# Antibody Fv variants against an Sm domain-containing protein

The starting design was an antibody Fv set against an Sm domain-containing protein from unclassified Theionarchaea, with its CDR-H3 loop lying along a target strand. All structures and effects described here were computed, and none was measured.

Target: MSRLTIAKLQEYTEHHISVLVEGGEVFTGKLKEFDDNVLVLDDIVDSRGNKGKELLVSFSNVLWVVLED

Starting design: VH: QVQLVQSGGEVKKPGASVKVSCKASGYNFDDSIISWVRQAPGQGLEWMGWIIPEKGAANYEQKFQGRVTMTTDTSTGTAYMELRSLTSDDTAVYYCARTEYSFFITSMKFAMDVWGQGTTVTVSS VL: DIQLTQSPDSLAVSLGERATINCKSSQSLFFPVLKKDLLAWYQQKPGQPPKLLIYWASTRESGVPDRFSGSGSGTDFTLTISSLQAEDVAVYYCQQSDGATSTFGGGTKVDIK

Modelled complex:
């Protein structure tokens, strides 16, 4: 993960983001924490409106991110 | 100037494979999604799949799953589509096309704004 | 699996008159995270690759003449050519994306009456 990507994600910690993962699913949630391997999102809503508490997603499986707020 | 230039037309026998190249220029190759779309004679457009060069991730239409492989060579800015186990139904013009991509997107089109010239593949028995 | 149905299959319109092409989706094309309908329109002339006209249902691609406009939302979309020109004779395709896959409509052929 590049230094610019890290800096941008750090800026958006505790903000809502949307991630599209391999396989085409989109999840929206609050960015809690991350490292070189994993993003942790809380208050998850999937593309059909189903809700969840937490999602751990491999950073390598994230295709793109929408930065909200 | 953004361009996609494809390899030349090919004639194949049933059961063979074809690999079509798509050379990108005029933009950063990693800033794109490359889609492959085919068009049989007198027919409409058929989406085959796409690849994201930055991620090396590809997603294929179900019909082609198992028969198609999409790859890239980022050092040359070239995308490849290989279609295996050809039949006469695979006779078509094959296009590559670009959508702008970035990991942090705010306004991605999800539309193909640049197209290659097409590669005619003829499968004859 | 999202199906796109275009109508009519073909259309003949007098020069300077309005041409209207419809595209109906089996499912909503609204992408909440971008707040856009992910529907595009393409023009294809014989022997040429397709050319992007409209994306996000109603946004005109740069360099596309003002006579082309897109409208609609959800499942029902329209491409309008407000004053048909001779160079507009082509086949028109709608295309959807769900963020991961894409499909095209069957096409609508537009000719001069």
């Amino acid at each position: 993960m590049s230094r610019l990507t890290i800096a941008k994600l750090q800026e958006y910690t505790e903000h809502h983001i949307s991630v599209l993962v391999e396989g085409g699913e989109v999840f929206t949630g609050k960015l809690k924490e991350f490292d070189d391997n994993v993003l942790v999102l809380d208050d998850i809503v999937d593309s059909r409106g189903n809700k969840g508490k937490e999602l751990l997603v491999s950073f390598s499986n994230v295709l793109w991110v929408v930065l909200e707020d | 100037q953004v361009q996609l230039v494809q390899s030349g037309g090919e004639v194949k026998k049933p059961g063979a494979s074809v690999k079509v190249s798509c050379k990108a220029s005029g933009y950063n190759f990693d800033d794109s999604i490359i889609s492959w779309v085919r068009q049989a004679p007198g027919q409409g457009l058929e989406w085959m799949g796409w690849i994201i060069p930055e991620k090396g991730a590809a997603n294929y239409e179900q019909k082609f799953q198992g028969r198609v492989t999409m790859t890239t060579d980022t050092s040359t800015g070239t995308a490849y589509m290989e279609l295996r186990s050809l039949t006469s139904d695979d006779t078509a013009v094959y296009y590559c096309a670009r959508t702008e991509y970035s990991f942090f997107i705010t306004s991605m089109k999800f539309a193909m704004d640049v197209w290659g010239q097409g590669t005619t593949v003829t499968v004859s028995s | 699996d999202i199906q796109l149905t275009q109508s009519p299959d073909s259309l003949a319109v007098s020069l300077g008159e309005r041409a209207t092409i419809n595209c109906k989706s089996s499912q909503s094309l609204f992408f909440p995270v971008l707040k856009k309908d992910l529907l595009a329109w393409y023009q294809q002339k014989p022997g040429q690759p397709p050319k992007l006209l409209i994306y996000w249902a109603s946004t005109r691609e740069s360099g596309v003449p003002d006579r082309f406009s897109g409208s609609g939302s959800g499942t029902d979309f329209t491409l309008t050519i407000s004053s048909l020109q001779a160079e507009d004779v082509a086949v028109y395709y709608c295309q959807q994306s769900d963020g991961a896959t894409s499909t095209f409509g069957g096409g609508t052929k537009v000719d001069i009456k």

H: and L: mark the binder's heavy and light chains, each numbered sequentially, and unprefixed residues belong to the target.

In CDR-H3, H:Phe103 and H:Ile105 formed backbone hydrogen bonds with Val65, and H:Tyr101 bonded to the backbone of Leu63. H:Phe104 reached the helix carrying Thr5, Lys8 and Leu9, while H:Phe110 rested on Trp64. CDR-H2 met Glu22, Phe59, Val62 and Leu63, and the light chain touched Ser18, Gly24, Val26 and Val66. Each variant was built on and compared with the baseline, the best design up to that point.

Variant 1. Phenylalanine went in place of H:Met108, a CDR-H3 residue with no consistent target contact. The variant was expected to be a much stronger binder and became the baseline. The new ring had no consistent contact either, but the interface shifted: H:Trp50 settled against Leu20 and Leu63, and H:Ala57 moved from Glu22 to Leu63. H:Tyr101 stopped packing on Leu63, and L:Val33 left Ser18. The benefit may have been indirect, through the shape of the loop.

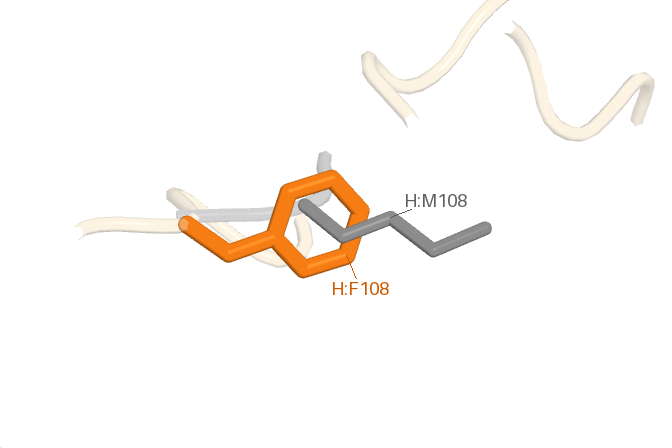
Phenylalanine in place of H:Met108, with the old side chain gray and the new one orange; target residues, blue in these close-ups, were too distant to draw. Throughout, dashed lines are the polar contacts of just the one model drawn; a bond that most other predictions lack is treated as absent in the text.

Variant 2. CDR-L1 received leucine in place of L:Phe31, which lay on Ser18 and Val66, and phenylalanine in place of L:Val33, which met Ile17, Val66, Leu67 and Glu68. A much weaker binder was expected. The leucine found no lasting contact, while the new phenylalanine sat on Ser18, Val26 and Val66. H:Trp50 lost Leu20, and H:Ala57 lost Leu63. Moving the ring along the loop apparently disturbed the wider fit, though the two mutations' shares were unclear.

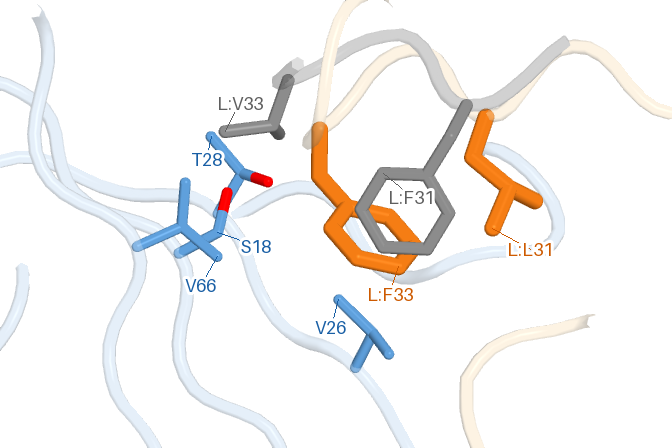
Leucine in place of L:Phe31 and phenylalanine in place of L:Val33 by Ser18, Val26, Thr28 and Val66, with the old binder laid onto the new pose.

Variant 3. This combined threonine in place of H:Ala58, a CDR-H2 residue without stable target contact, and glycine in place of L:Ala100, which rested on Gly24 from CDR-L3. The pair was expected to make a stronger binder, and both were carried forward. The threonine stayed clear of the target, and the glycine only grazed Leu20, Gly24 and Val26. The contacts did not explain the gain, and neither mutation was tested alone.

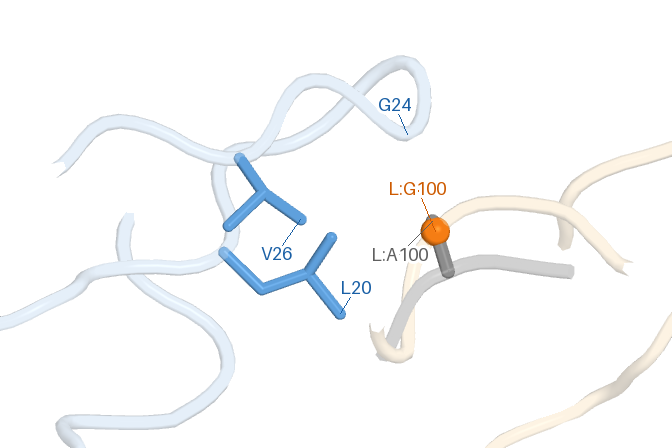
Glycine in place of L:Ala100 near Leu20, Gly24 and Val26.

Variant 4. Tryptophan was put in place of H:Phe103, which packed among Phe59, Val62, Leu63, Trp64 and Val65. This was expected to be a far weaker binder. The tryptophan kept the Val65 backbone bond, reached Thr5 and bonded to the Val62 backbone, but left Leu63 and Trp64. H:Ile105 lost its packing on Trp64 and Val66, while L:Val33 gained a backbone bond with Asp69. The larger ring probably did not fit the site without displacing the loop.

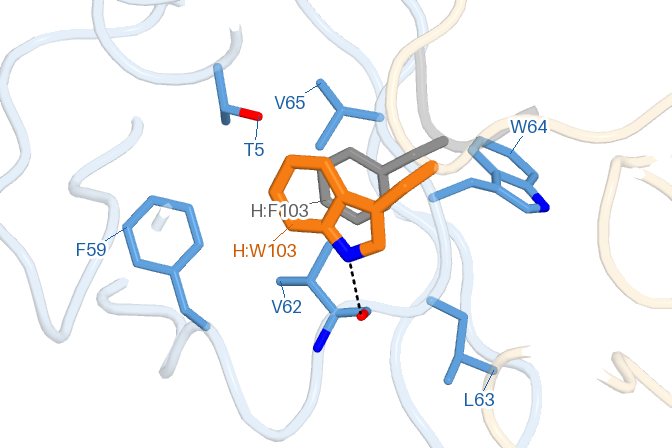
Tryptophan in place of H:Phe103 among Thr5, Phe59 and Val62 to Val65.

Variant 5. Arginine went in place of H:Asn59, which brushed Gly23 and Gly24 from CDR-H2, and glutamate in place of H:Tyr101, which bonded to the Leu63 backbone and lay on Trp64. The expectation was a much weaker binder. No reliable pose emerged, so new contacts could not be read. Trading an aromatic ring for a charge beside Trp64 was plausibly costly, but the long arginine could also have interfered.

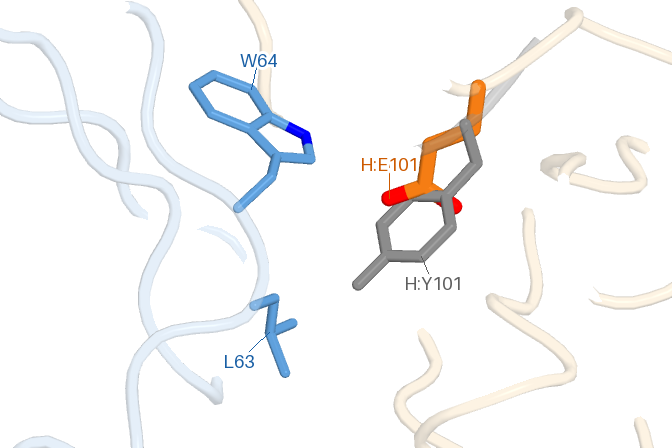
Glutamate in place of H:Tyr101 by Leu63 and Trp64, with the variant laid onto the earlier design's pose.

Variant 6. Serine was tried in place of H:Ile105, which packed on Trp64 and Val66 and formed backbone bonds with Val65 and Leu67. Expected to be a stronger binder, this variant became the baseline. Serine gave up the packing but kept both bonds. The position therefore seemed to contribute mainly through its backbone, and a smaller side chain may have let the loop lie more easily along the strand.

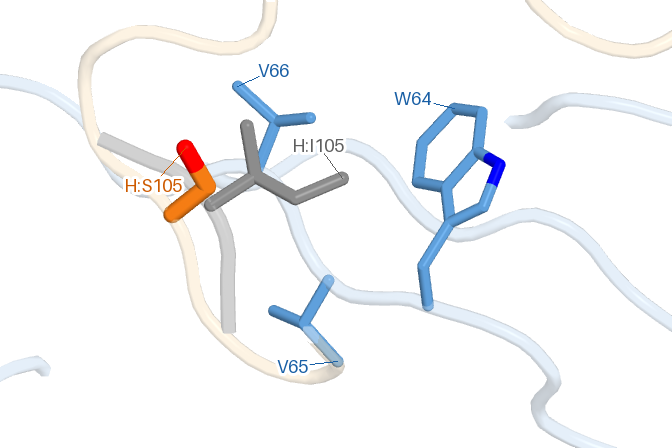
Serine in place of H:Ile105 beside Trp64, Val65 and Val66.

Variant 7. CDR-H3 took phenylalanine in place of H:Tyr101, the partner of Leu63 and Trp64, and aspartate in place of H:Ser102, which skimmed Trp64. Together they were expected to give a far weaker binder. The ring stayed on Trp64 but, lacking a hydroxyl, lost the bond to Leu63, and the aspartate still only skimmed Trp64. H:Lys55 traded packing on Leu63 for a bond to the Val62 backbone. The lost hydroxyl, the added charge or both may have been responsible.

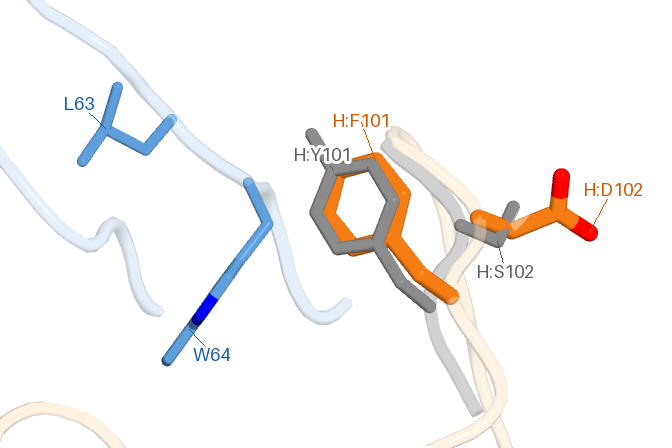
Phenylalanine in place of H:Tyr101 and aspartate in place of H:Ser102 near Leu63 and Trp64.

Variant 8. Tyrosine went in place of H:Phe103, the ring lodged against Phe59 and Val62 to Val65. The result was expected to be a much weaker binder. Tyrosine lost Phe59 while keeping the other contacts, including the backbone bond. Its hydroxyl found no bonding partner and was probably a poor fit in this nonpolar site.

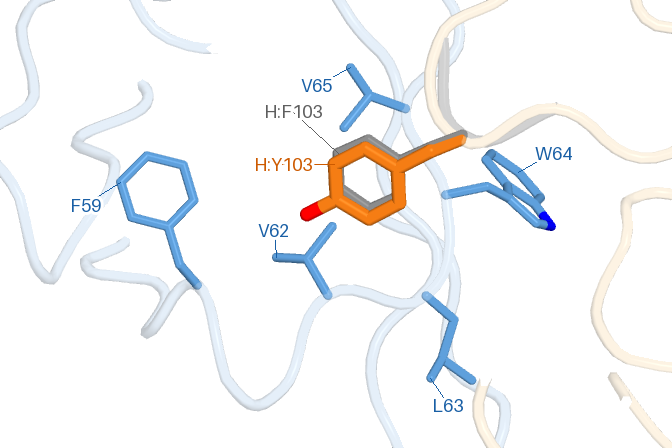
Tyrosine in place of H:Phe103 among Phe59 and Val62 to Val65.

Variant 9. Proline was put in place of H:Phe103, at the same site between Phe59 and the strand. A far weaker binder was expected. The Val65 backbone bond survived and H:Lys55 gained one to the Val62 backbone, but all side-chain packing at this position vanished. With the tryptophan and tyrosine results, this suggested a site closely matched to phenylalanine.

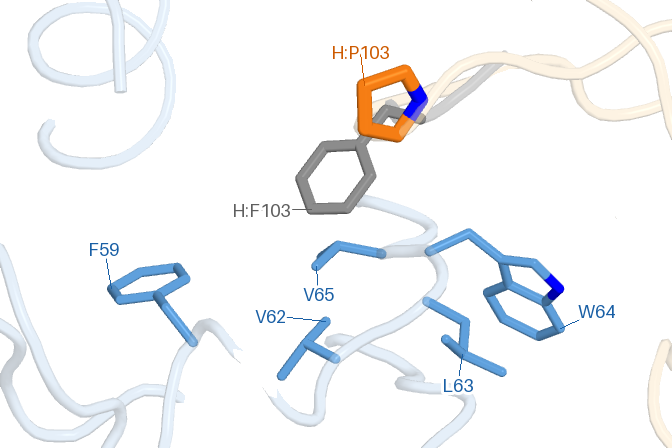
Proline in place of H:Phe103 among Phe59 and Val62 to Val65.

Variant 10. The mutation was tyrosine in place of L:Phe31, which rested on Ser18 and Val66. It was expected to yield a weaker binder. Tyrosine kept both contacts and added a hydrogen bond to Ser18, so the contacts alone did not account for the decline. The new bond may not have repaid the cost of stripping water from the hydroxyl.

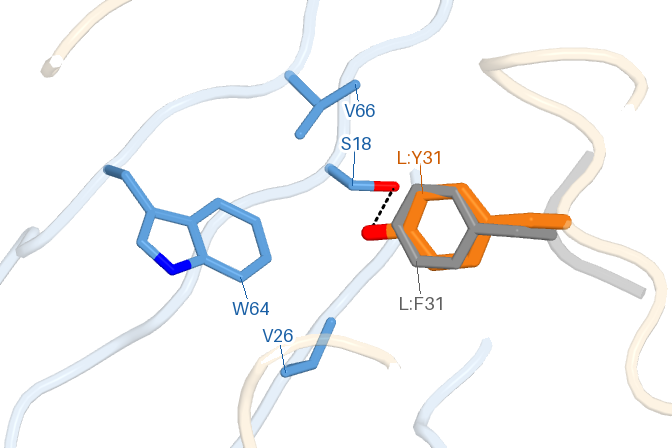
Tyrosine in place of L:Phe31 near Ser18, Val26, Trp64 and Val66.

Variant 11. Asparagine was tried in place of H:Tyr101, which covered Trp64 and bonded to the Leu63 backbone. This variant was expected to be a weaker binder. The shorter side chain hardly reached Trp64 and missed Leu63, although H:Lys55 gained a bond to the Ser60 backbone. Tyrosine's advantage likely lay in supplying both a ring and a hydrogen bond at the right distance.

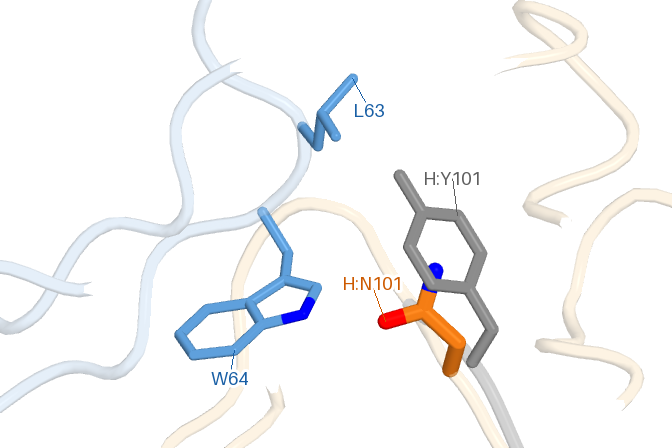
Asparagine in place of H:Tyr101 near Leu63 and Trp64.

Variant 12. Tyrosine went in place of H:Phe104, which bridged Thr5, Lys8 and Leu9 on the helix and Val65 and Leu67 on the strand. The expectation was a weaker binder. Tyrosine held every contact except Lys8 and formed no hydrogen bond. An unpaired hydroxyl probably suited this largely nonpolar groove poorly.

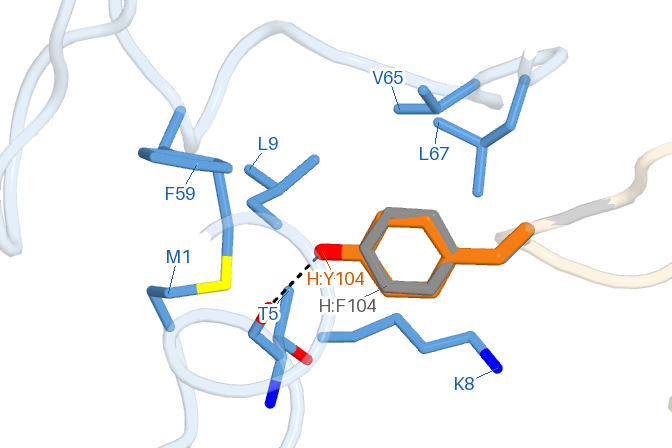
Tyrosine in place of H:Phe104 among Thr5, Lys8, Leu9, Val65 and Leu67.

Variant 13. Valine in place of H:Tyr101, which engaged Leu63 and Trp64, came with threonine in place of L:Gly100, which lay lightly by Leu20, Gly24 and Val26. A much weaker binder was expected, and no dependable pose was found. Valine could offer neither tyrosine's ring nor its hydroxyl, and threonine may have crowded the Gly24 loop, but their effects could not be separated.

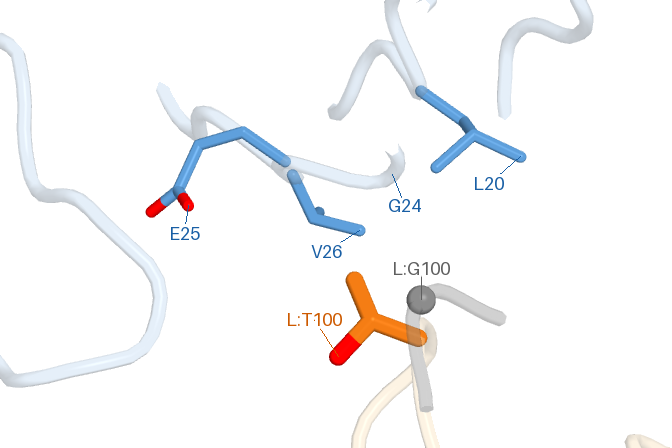
Threonine in place of L:Gly100 near Leu20, Gly24, Glu25 and Val26.

Variant 14. Glycine was put in place of H:Thr106, which packed on Leu67 from CDR-H3. This was expected to make a weaker binder. The glycine merely brushed Trp64, Val65 and Val66. H:Ser105 lost both backbone bonds, and H:Phe108 lost the Trp64 contact it had by then acquired. Glycine's flexibility likely loosened the loop's pairing with the strand.

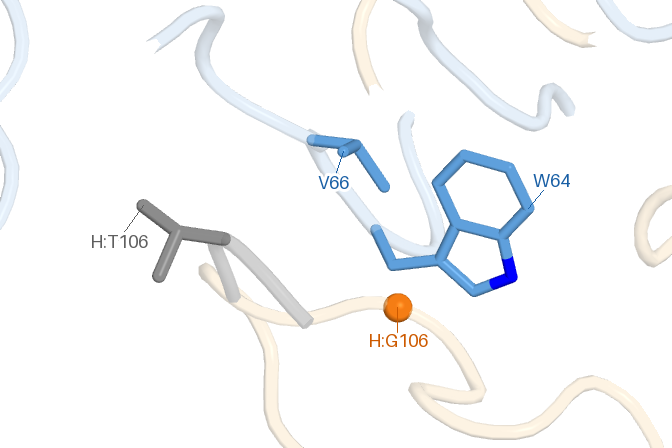
Glycine in place of H:Thr106 near Trp64 and Val66, with the old binder laid onto the new pose.

Variant 15. Arginine went in place of H:Ile52, which packed on Leu63 from CDR-H2, and proline in place of L:Gly100, which grazed Leu20, Gly24 and Val26. The variant was expected to be a far weaker binder. Its pose was too uncertain to interpret. A charge against Leu63 or a stiffened CDR-L3 could each have spoiled the fit.

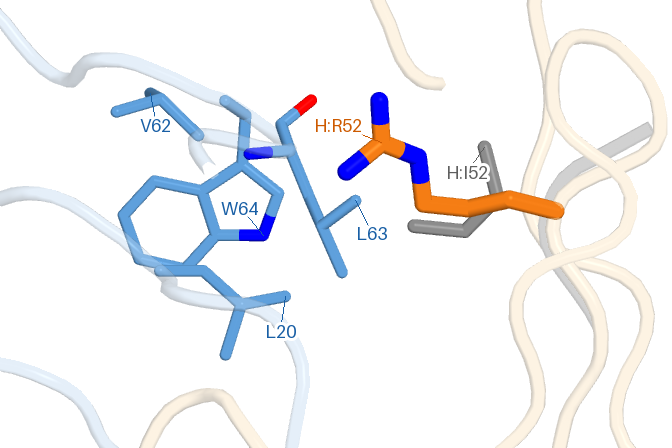
Arginine in place of H:Ile52 by Leu20 and Val62 to Trp64, with the variant laid onto the earlier design's pose.

Variant 16. Histidine was tried in place of L:Val33, which nestled against His16, Ile17, Val66, Leu67 and Glu68. A much weaker binder was expected. Histidine kept His16 and Glu68 and reached Thr28, but left the three hydrophobic residues. Like phenylalanine in variant 2, the ring seemed too bulky to sit where valine had.

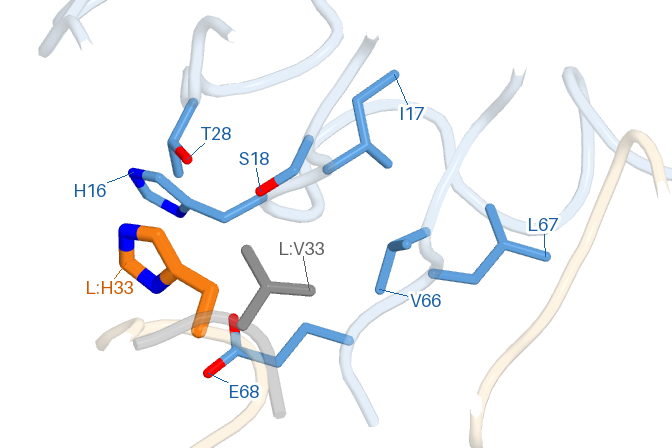
Histidine in place of L:Val33 near His16, Ile17, Thr28 and Val66 to Glu68.

Variant 17. Aspartate went in place of H:Trp50, which covered Leu20 and Leu63 from CDR-H2. It was expected to produce a far weaker binder. No trustworthy pose remained. A short, charged side chain probably could not stand in for a broad ring against two leucines.

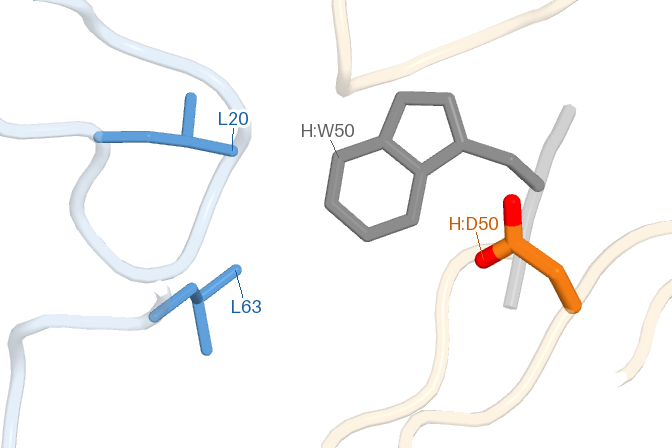
Aspartate in place of H:Trp50 by Leu20 and Leu63.

The best design overall was variant 6, carrying H:Phe108, H:Thr58, L:Gly100 and H:Ser105. It was expected to be a much stronger binder than the starting design, and its interface was predicted with confidence.

Final design: VH: QVQLVQSGGEVKKPGASVKVSCKASGYNFDDSIISWVRQAPGQGLEWMGWIIPEKGATNYEQKFQGRVTMTTDTSTGTAYMELRSLTSDDTAVYYCARTEYSFFSTSFKFAMDVWGQGTTVTVSS VL: DIQLTQSPDSLAVSLGERATINCKSSQSLFFPVLKKDLLAWYQQKPGQPPKLLIYWASTRESGVPDRFSGSGSGTDFTLTISSLQAEDVAVYYCQQSDGGTSTFGGGTKVDIK

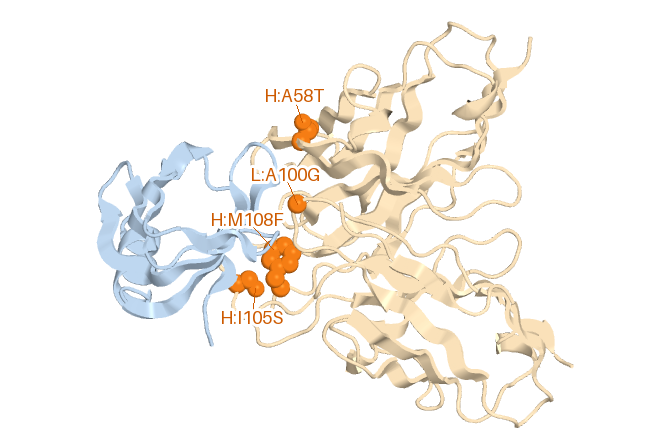
The final complex, with the target pale blue, the binder pale orange and side chains that differ from the start as orange spheres.

The predictions favored a binder that paired its CDR-H3 backbone with Val65 and Leu67 and covered the surrounding hydrophobic surface. They preferred phenylalanine at H:103 by Phe59 and at H:104 between helix and strand, tyrosine at H:101 for Trp64 and the Leu63 backbone, a small serine at H:105 and threonine at H:106. Phenylalanine was also favored at H:108, which ended up on Trp64 and Val66. Around this core, the best design kept H:Trp50 over Leu20 and Leu63, H:Ile52 on Leu63, and L:Phe31 and the compact L:Val33 against Val66. The predictions argued against hydroxyls on the rings at H:103, H:104 and L:31, a larger or smaller residue at H:103, bulk at L:33, glycine at H:106 and charge against the leucine patch.